# Two helices on a fasciclin domain: reading a minibinder's interface

The target is a Beta-Ig-H3/fasciclin protein from a member of the Sphingomonadaceae. The binder is a 63-residue minibinder. Everything below, structures and effects alike, comes from a computational model: plausible, but not tested in the lab.

Target sequence: MRRLKTMIAGAAIGLSSLALAACDKADGGPTGAANEASAEGSGSLYDALGDANDLSSTARLVKAAGLEKMFEGQGSYTLFAPTDDAIAALPEADRKALESAEGRAQLVALLSQHITPGYVGRTDLDQGLERGKGKVQLASVGSAPIVLRKDGCVLVLGEGADAPKVVGEPIASRNGMIYRIDKVLPAPAAK

Starting binder sequence: MSAAEWTDEIERIIDDFERHFYRNLEPYERWARENGRGFGEAAFEEFKRLMRELIRELRREAQ

A model of the two together, with the target as the first chain:
Amino acid sequence: MRRLKTMIAGAAIGLSSLALAACDKADGGPTGAANEASAEGSGSLYDALGDANDLSSTARLVKAAGLEKMFEGQGSYTLFAPTDDAIAALPEADRKALESAEGRAQLVALLSQHITPGYVGRTDLDQGLERGKGKVQLASVGSAPIVLRKDGCVLVLGEGADAPKVVGEPIASRNGMIYRIDKVLPAPAAK
Amino acid sequence: MSAAEWTDEIERIIDDFERHFYRNLEPYERWARENGRGFGEAAFEEFKRLMRELIRELRREAQ
């Protein structure tokens, strides 16, 4: 039975072939479900963050920092959200400091490095990467820009072998995009 | 780290965050004028208000 023709017509078979052509589209290609989710999302970026089962630590840190207000307001934002595994991988002393009341300034600075103003969809990233020959720079709320580059089929944030990678499917919300990353971006250094 | 060194470190973090906030105002304003992706003029004004309030809170807490 080939009733899959309806799914094939909806799946844009050509794009599936590109996924099979050596690049894994697990990082949310332009035709990913993220765009459909945004059409049905009833909540803010923060609601979408809290609804994701693997981003609960980041959701707690965003609220502890007081940054959830930004995600519930009039502006759209894009968040590069560390997964729960990425947060758990931080040295325990660092994680405890960020979760403490005394560490709120450090937490705000850290999380702000993960946020860029505006709705940056995967198509926007792909266009920027093409223009930048595999590299694109986004303004951040924090101290340094967010630099994305392609390393083979993977989107990587920043430079160096330990730079975070975009993993999993992006999440679209009413007012922003969430990209999962497998490591926390470095905090800005004080001088 | 001593309490004095921690206080100095926290103040440096806040100062650096505030410096970059002000440095970024022109690019964000340009984005608000040019980018219709939900970061227009009203979003930029809200962003400025929220960030200024956040910086003020962080400085109060560091005292």

The starting design is two helices joined by a loop. In the model, helix 1 lays Trp6, Ile13, Ile14 and Phe17 along a target surface that includes Ala105 and Val108, while Tyr28 and Trp31, further along, reach the target's Pro117. In the loop, Arg37 forms a salt bridge with the target's Asp124, and Phe39 rests on Tyr77 and Pro117. Helix 2 adds Glu46, Phe47, Met51 and Leu58, and its Glu57 and Glu61 pair with the target's Arg104.

Each design below changes the parent sequence, meaning the best one found so far. A design predicted to be better becomes the new parent.

## Helix 1 and the loop

Would arginine in place of Ala4 be a gain or a loss for binding to the target?

Prediction: A loss. The design is modelled as plainly worse, and the parent sequence stays. Residue 4 is near the start of helix 1 and has no steady contact with the target as either alanine or arginine. The binder shifts in its pose, and its Phe17 loses the target's Ser112. The contacts offer no clear reason for the size of the drop.

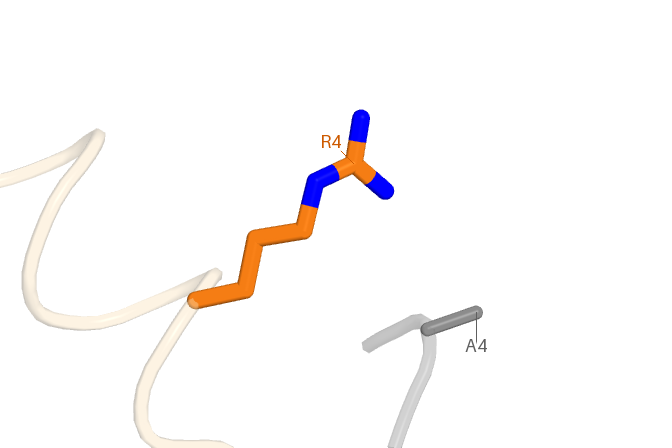
Arginine in place of Ala4, with the old binder laid onto the new pose: old side chain gray, new one orange, and no target residue (these would be blue) close enough to be drawn. The close-ups each come from a single predicted structure, whose polar contacts are dashed; the description keeps to bonds found in a majority of the models.

State whether alanine in place of Phe39 is favourable or unfavourable for binding.

Prediction: Unfavourable. Predicted binding is plainly worse, so the mutation is dropped. Phe39, in the loop, rests on the target's Tyr77 and Pro117, and alanine holds neither. Nearby, Arg37 loses its salt bridge with the target's Asp124 and Gly38 its backbone hydrogen bond with Ser76, though Met51 picks up Val141. Probably alanine is too small to replace the aromatic ring's contact surface.

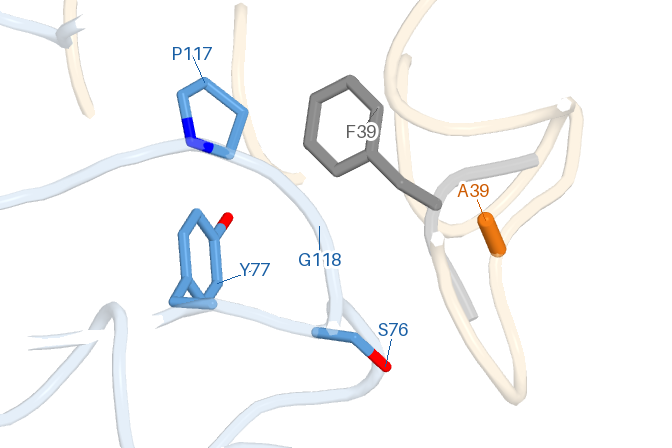
Alanine in place of Phe39, near the target's Ser76, Tyr77, Pro117 and Gly118.

What is the expected binding outcome of histidine in place of Arg23?

Prediction: Probably diminished binding, by a plain margin; the parent sequence is kept. Residue 23 is on helix 1 and has no steady target contact before or after. The pose shifts, though. Binder residues Trp6 and Ile10 gain the target's Ala105, and Trp6 also gains Ala109, while Ile13 and Ile14 let go of Ala105 and Ile13 of Gln106. This looks more like an exchange than a simple loss, so the contacts do not explain the result.

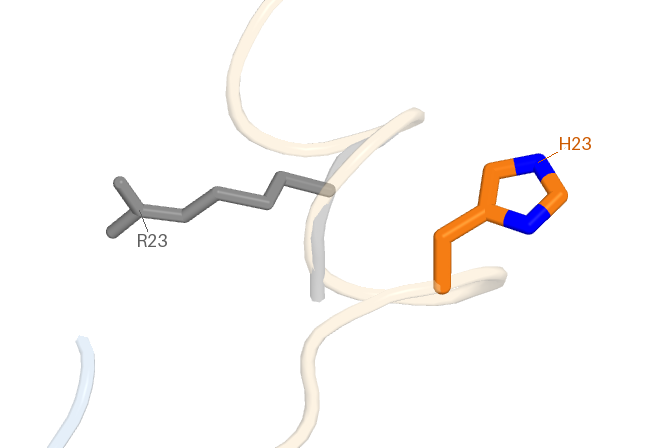
Histidine in place of Arg23, with the old binder laid onto the new pose; no target residue is close enough to be drawn.

## Along helix 2

Would glutamine in place of Phe47 help or hurt the interaction with the target?

Prediction: Hurt, and by a large margin. The parent sequence stands. Phe47 sits on helix 2 against the target's Met70, Tyr77 and Val141. Glutamine loses Met70 and only grazes Tyr77, Val141 and Pro117. The pose moves as well, costing Tyr28 its hydrogen bond to the backbone of Ser140 and Trp31 its contact with Pro117. A likely reason is that a polar side chain is a poor substitute for an aromatic one among these mostly hydrophobic neighbours.

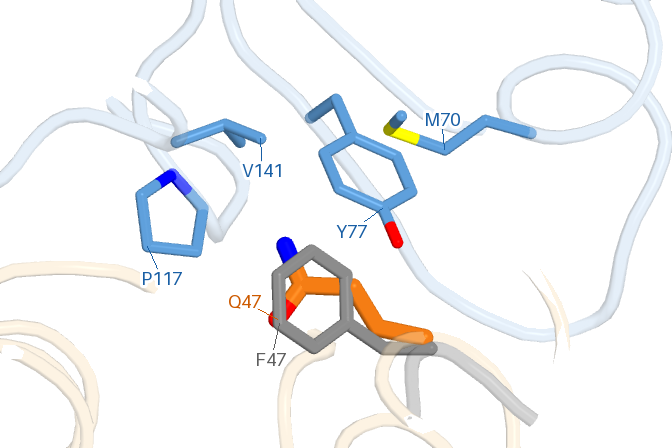
Glutamine in place of Phe47, near the target's Met70, Tyr77, Pro117 and Val141.

Would aspartate in place of Leu58 be a gain or a loss for binding to the target?

Prediction: A loss, and a large one; the mutation is not kept. Leu58, on helix 2, lies against the target's Arg104, Ala105 and Val108. With aspartate the model no longer settles on a trustworthy arrangement of the two proteins, so no new contacts can be read. Presumably a small charged group cannot replace leucine's hydrophobic contact with Ala105 and Val108, even with the oppositely charged Arg104 nearby.

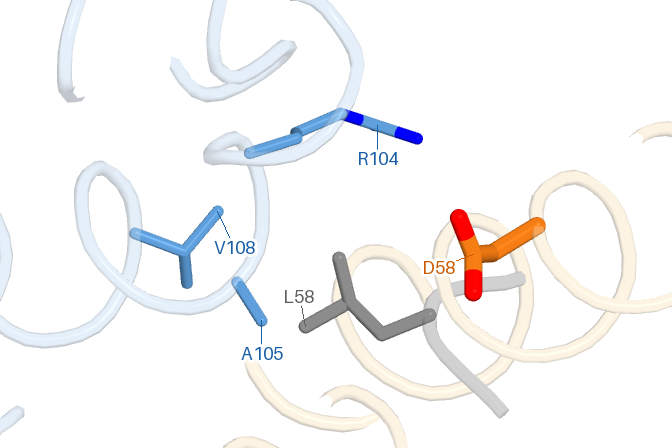
Aspartate in place of Leu58, laid onto the earlier design's pose, near the target's Arg104, Ala105 and Val108.

State whether methionine in place of Ala42 is favourable or unfavourable for binding.

Prediction: Unfavourable, strongly so, and the parent sequence is unchanged. Ala42 is at the loop end of helix 2, where it just brushes the target's Gln74. With methionine, the model finds no dependable placement for the binder. The much longer side chain may not fit where alanine only just meets the target.

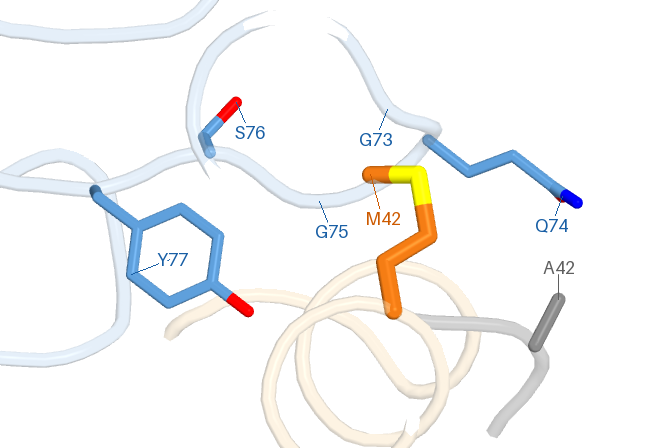
Methionine in place of Ala42, laid onto the earlier design's pose, near the target's Gly73, Gln74, Gly75, Ser76 and Tyr77.

What is the expected binding outcome of methionine in place of Glu46 together with arginine in place of Leu54?

Prediction: Probably diminished binding, by a large margin; neither mutation is carried forward. Both residues are on helix 2. Glu46 touches the target's Gly73 and Gln74 and hydrogen-bonds to the backbone of Gln74 and Gly75, while Leu54 rests on Val108. The changed design has no reliable predicted pose. Methionine cannot make glutamate's hydrogen bonds, and arginine brings charge to a hydrophobic contact. Either could be responsible, and this design cannot separate them.

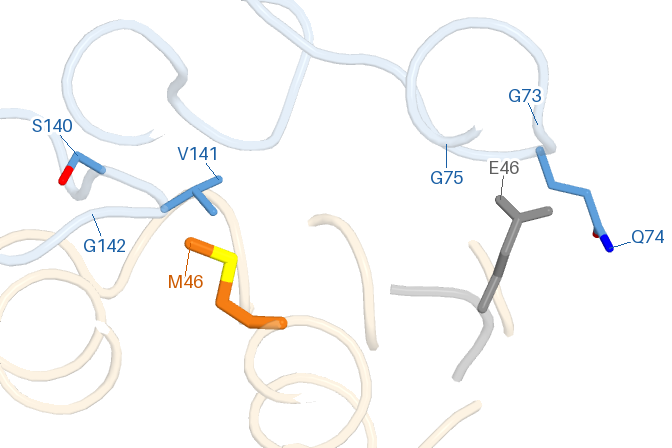
Methionine in place of Glu46, laid onto the earlier design's pose, near the target's Gly73, Gln74, Gly75, Ser140, Val141 and Gly142.

## The middle and far end of helix 1

Would leucine in place of Ile13 help or hurt the interaction with the target?

Prediction: Help, by a plain margin, and leucine 13 joins the parent sequence. Ile13, on helix 1, touches the target's Ala105 and Gln106; in the shifted pose, Leu13 meets Gly142 and Ser143 instead. Trp6 gains Ala105 and Ala109, and Ile10 gains Ala105, while Ile14 loses Ala105 and Phe17 loses Val108 and Ser112. Isoleucine and leucine are equally large and similarly hydrophobic, so simple chemistry does not account for the gain. Nor does the shift alone, since histidine at position 23 brought similar gains for Trp6 and Ile10 in a worse design.

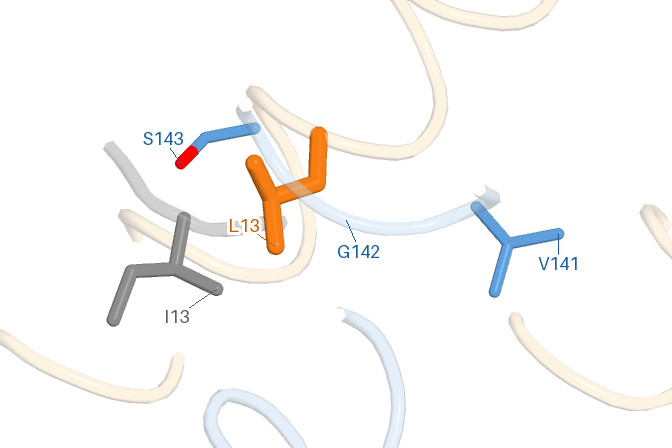
Leucine in place of Ile13, with the old binder laid onto the new pose, near the target's Val141, Gly142 and Ser143.

Would glutamate in place of Asn24 together with histidine in place of Tyr28 be a gain or a loss for binding to the target?

Prediction: A loss, and a large one, leaving the parent sequence with Leu13 in place. Both positions are on helix 1. Asn24 has no steady target contact, and neither does its replacement. Tyr28 grazes the target's Pro117 and Ala139 in this parent, and histidine reaches neither. The pose also shifts: Phe17 loses Val141, Trp31 loses Gly118 and Arg37 loses Tyr119. The smaller, more polar histidine may contribute, but the two mutations are not separated.

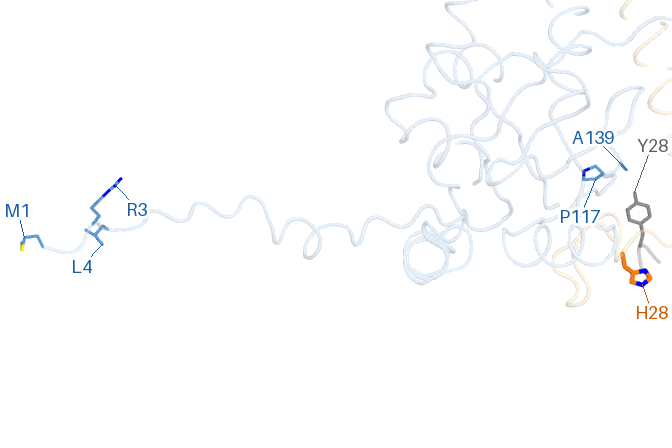
Histidine in place of Tyr28, near the target's Met1, Arg3, Leu4, Pro117 and Ala139.

## Where the helices meet the loop

State whether serine in place of Trp31 together with glutamate in place of Ala43 is favourable or unfavourable for binding.

Prediction: Unfavourable, by a large margin, and both are dropped. Trp31, late in helix 1, covers the target's Pro117 and Gly118; serine has no steady contact. Ala43, early in helix 2, skims Gly75 and Tyr77, whereas glutamate sits against Gly75. Arg37 also loses its backbone hydrogen bond with Tyr119. Which mutation does the damage is left open.

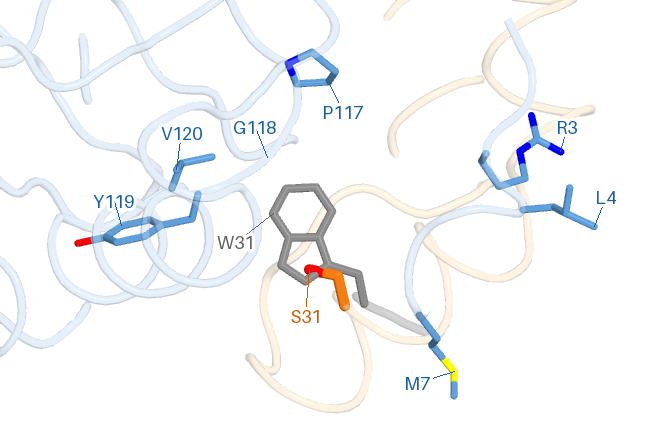
Serine in place of Trp31, near the target's Arg3, Leu4, Met7, Pro117, Gly118, Tyr119 and Val120.

What is the expected binding outcome of methionine in place of Phe39 together with phenylalanine in place of Glu61?

Prediction: Probably much diminished binding; the parent sequence remains. In the loop, methionine still rests on the target's Tyr77 and Pro117, as Phe39 did. On helix 2, Glu61 gives up its salt bridge with Arg104, and phenylalanine leans on Ala101 and Glu102 instead. The pose shifts, with Phe17 losing Val141, His20 losing Ala139 and Trp31 losing Pro117. Losing the charge pair is a plausible cause, but not an isolated one.

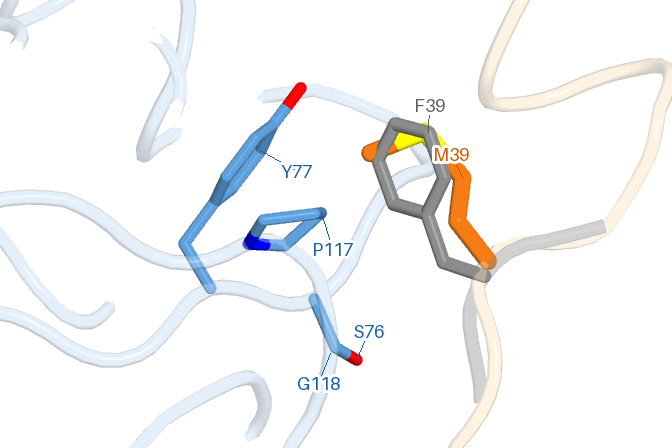
Methionine in place of Phe39, near the target's Ser76, Tyr77, Pro117 and Gly118.

Would glutamate in place of Pro27 help or hurt the interaction with the target?

Prediction: Neither, really. Modelled binding is about the same, and the mutation is not adopted on its own. Pro27, on helix 1, has no steady contact with the target, and glutamate merely skims the target's Ile8. With so little contact either way, a neutral result is unsurprising.

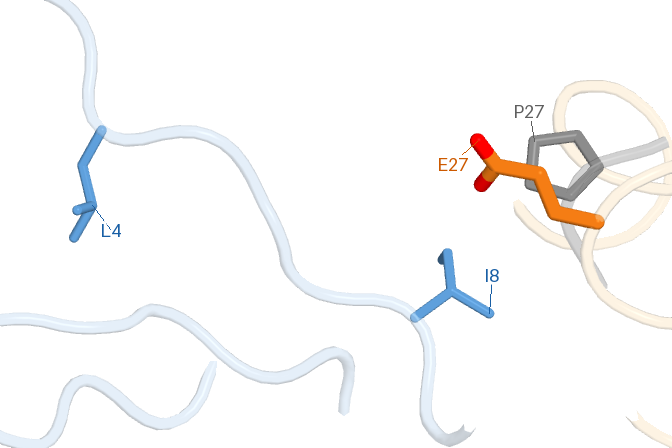
Glutamate in place of Pro27, near the target's Leu4 and Ile8.

Would serine in place of Asn24 together with lysine in place of Arg37 be a gain or a loss for binding to the target?

Prediction: A loss, and a large one; both are set aside. Position 24, on helix 1, again has no steady target contact before or after. In the loop, Arg37 forms a salt bridge with the target's Glu40, while lysine pairs with Asp124. Lysine keeps the contact and backbone hydrogen bond with Tyr119. Elsewhere, Phe17 loses Val141 and His20 loses Ala139 as the pose shifts. Since the positive charge is retained, the contacts explain the drop only in part, and the mutations cannot be told apart.

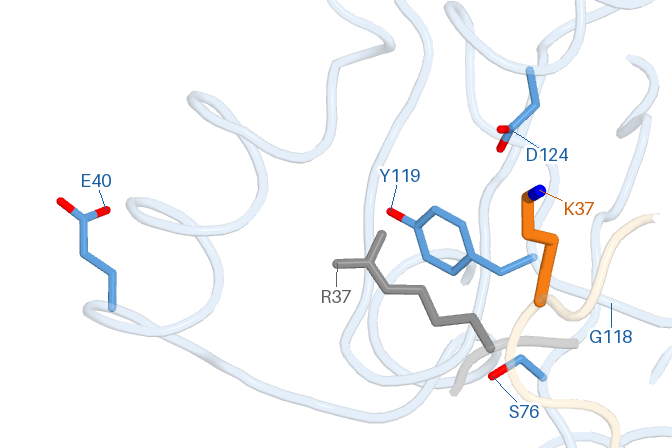
Lysine in place of Arg37, near the target's Glu40, Ser76, Gly118, Tyr119 and Asp124.

State whether glutamine in place of Glu46 is favourable or unfavourable for binding.

Prediction: Unfavourable, and strongly, so Glu46 stays. Glutamine is nearly the same size and still touches the target's Gly73 and Gln74. It keeps the hydrogen bond to the backbone of Gln74 but loses the one to Gly75. A new backbone hydrogen bond between Gly38 and the target's Ser76 does not compensate. The likely lesson is that glutamate's negative charge matters here, not just its shape.

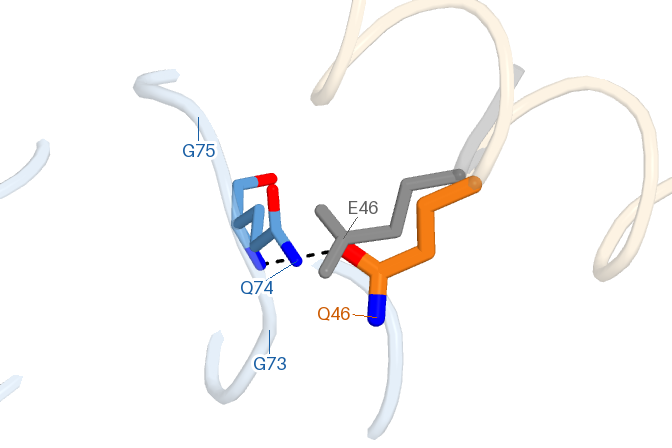
Glutamine in place of Glu46, near the target's Gly73, Gln74 and Gly75.

## Both helices, from residue 13 to residue 58

What is the expected binding outcome of alanine in place of Leu13 together with glutamate in place of Pro27?

Prediction: Probably improved binding, by a plain margin, and both mutations enter the parent sequence. On helix 1, Leu13 touches the target's Gly142 and Ser143; alanine keeps only Gly142, while the binder's Glu9 gains a hydrogen bond to Ser143. Glu27 has no steady contact. Because glutamate at 27 was neutral by itself in the same parent, the gain probably depends on alanine, perhaps because a smaller side chain leaves Glu9 more room. A joint effect remains possible.

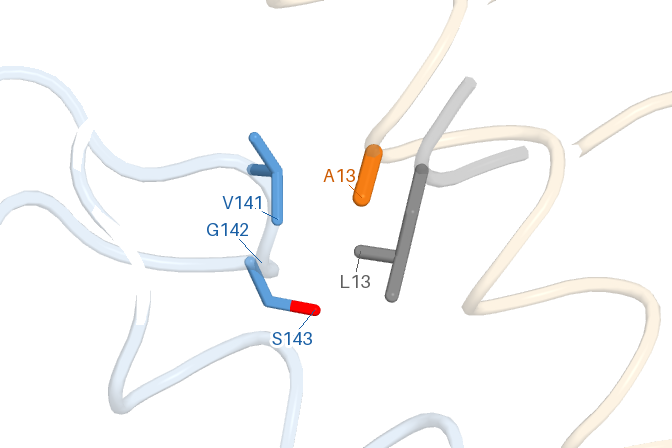
Alanine in place of Leu13, near the target's Val141, Gly142 and Ser143.

Would proline in place of Glu46 together with phenylalanine in place of Leu58 help or hurt the interaction with the target?

Prediction: Hurt, by a large margin; the parent sequence, now with Ala13 and Glu27, is kept. On helix 2, Glu46 holds the target's Gly73, Gln74 and Gly75 as before, and Leu58 rests on Arg104 and Ala105. The changed design yields no pose worth trusting. Proline has no acidic group to replace glutamate's, which may be part of the problem, but phenylalanine's share is unknown.

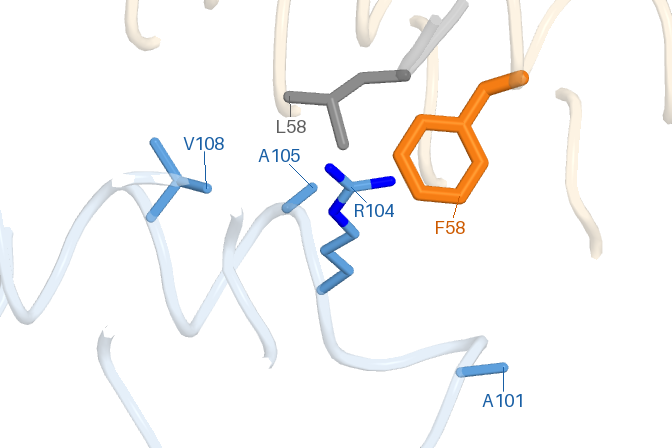
Phenylalanine in place of Leu58, near the target's Ala101, Arg104, Ala105 and Val108.

Would alanine in place of Trp31 be a gain or a loss for binding to the target?

Prediction: Neither one. Binding is modelled as about the same, and the parent sequence keeps its tryptophan. Trp31 lies over the target's Pro117, Gly118 and Tyr119; alanine touches Gly10 instead. Arg37 loses its backbone hydrogen bond with Tyr119, but Gly38 gains one with Ser76, which may help balance the account. It seems that this large aromatic contact is not essential, so the earlier failure of serine 31 with glutamate 43 cannot simply be blamed on the missing tryptophan.

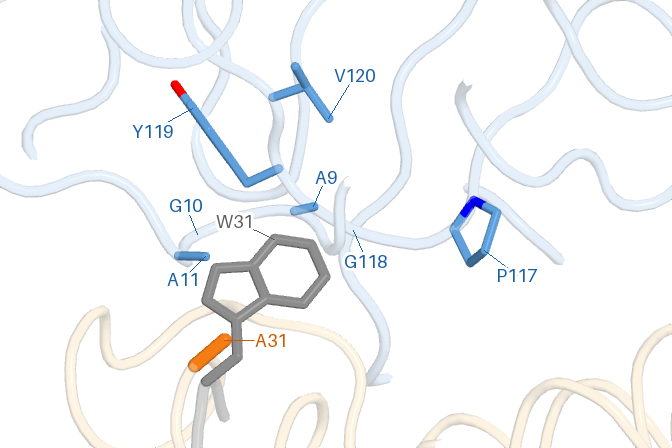
Alanine in place of Trp31, near the target's Ala9, Gly10, Ala11, Pro117, Gly118, Tyr119 and Val120.

State whether tyrosine in place of Glu46 is favourable or unfavourable for binding.

Prediction: Unfavourable, by a large margin, and the parent sequence is unchanged. Glu46 again supplies contacts to the target's Gly73 and Gln74 and hydrogen bonds to the backbone of Gln74 and Gly75. With tyrosine, the model cannot place the binder with any assurance. Tyrosine is bulkier and lacks the negative charge, a likely reason for the drop.

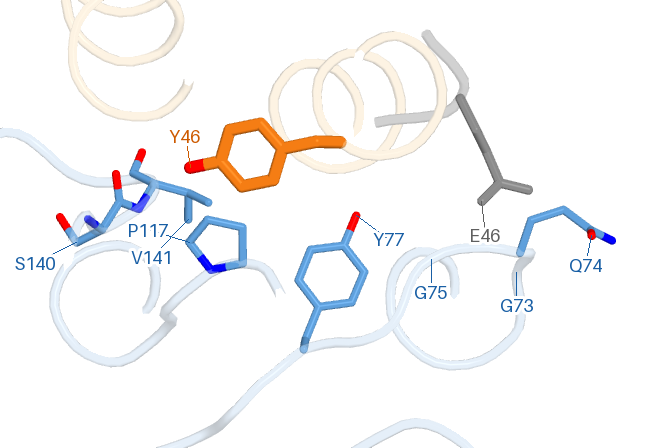
Tyrosine in place of Glu46, laid onto the earlier design's pose, near the target's Gly73, Gln74, Gly75, Tyr77, Pro117, Ser140 and Val141.

The best design overall is therefore the starting sequence with alanine in place of Ile13 and glutamate in place of Pro27. It is predicted to be far better than the start.

Final binder sequence: MSAAEWTDEIERAIDDFERHFYRNLEEYERWARENGRGFGEAAFEEFKRLMRELIRELRREAQ

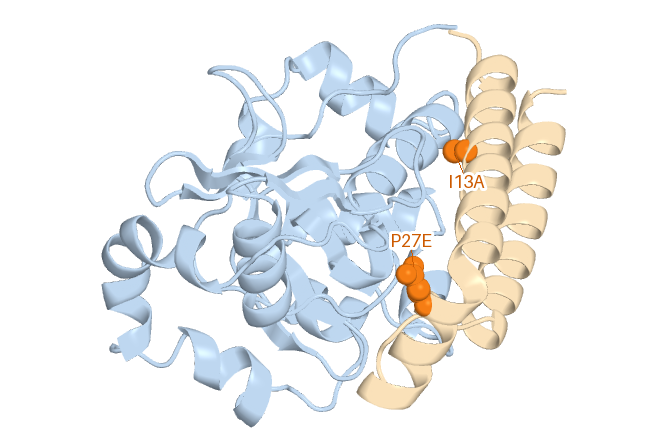
The whole final complex, with the target pale blue, the binder pale orange, and the side chains that differ from the start shown as orange spheres.

## What this target wants from a binder

The predictions favor a glutamate at position 46, facing the target's Gly73, Gln74 and Gly75. Glutamine and tyrosine each fail there alone, and methionine and proline fail in company with other mutations. Nearby, position 42 favors a small residue over methionine.

Hydrophobic side chains suit the neighbouring surfaces. Phe47 belongs against the target's Met70, Tyr77 and Val141, where glutamine does badly. Phe39 is favored over alanine against Tyr77 and Pro117; methionine was tried only alongside another change. Leu58 is favored over aspartate beside Ala105 and Arg104, while phenylalanine there remains unresolved.

Position 13 favors a modest side chain near Gly142 and Ser143: leucine improves on isoleucine, and alanine, paired with glutamate 27, improves again. Trp31 looks replaceable by alanine, and position 27 tolerates glutamate.

Evidence is weaker for Tyr28, Arg37, Leu54 and Glu61, which were changed only in pairs; keeping them is the cautious choice. Finally, avoid assuming that residues away from the target are free to change. Arginine at 4 and histidine at 23 are both predicted to weaken binding without touching it.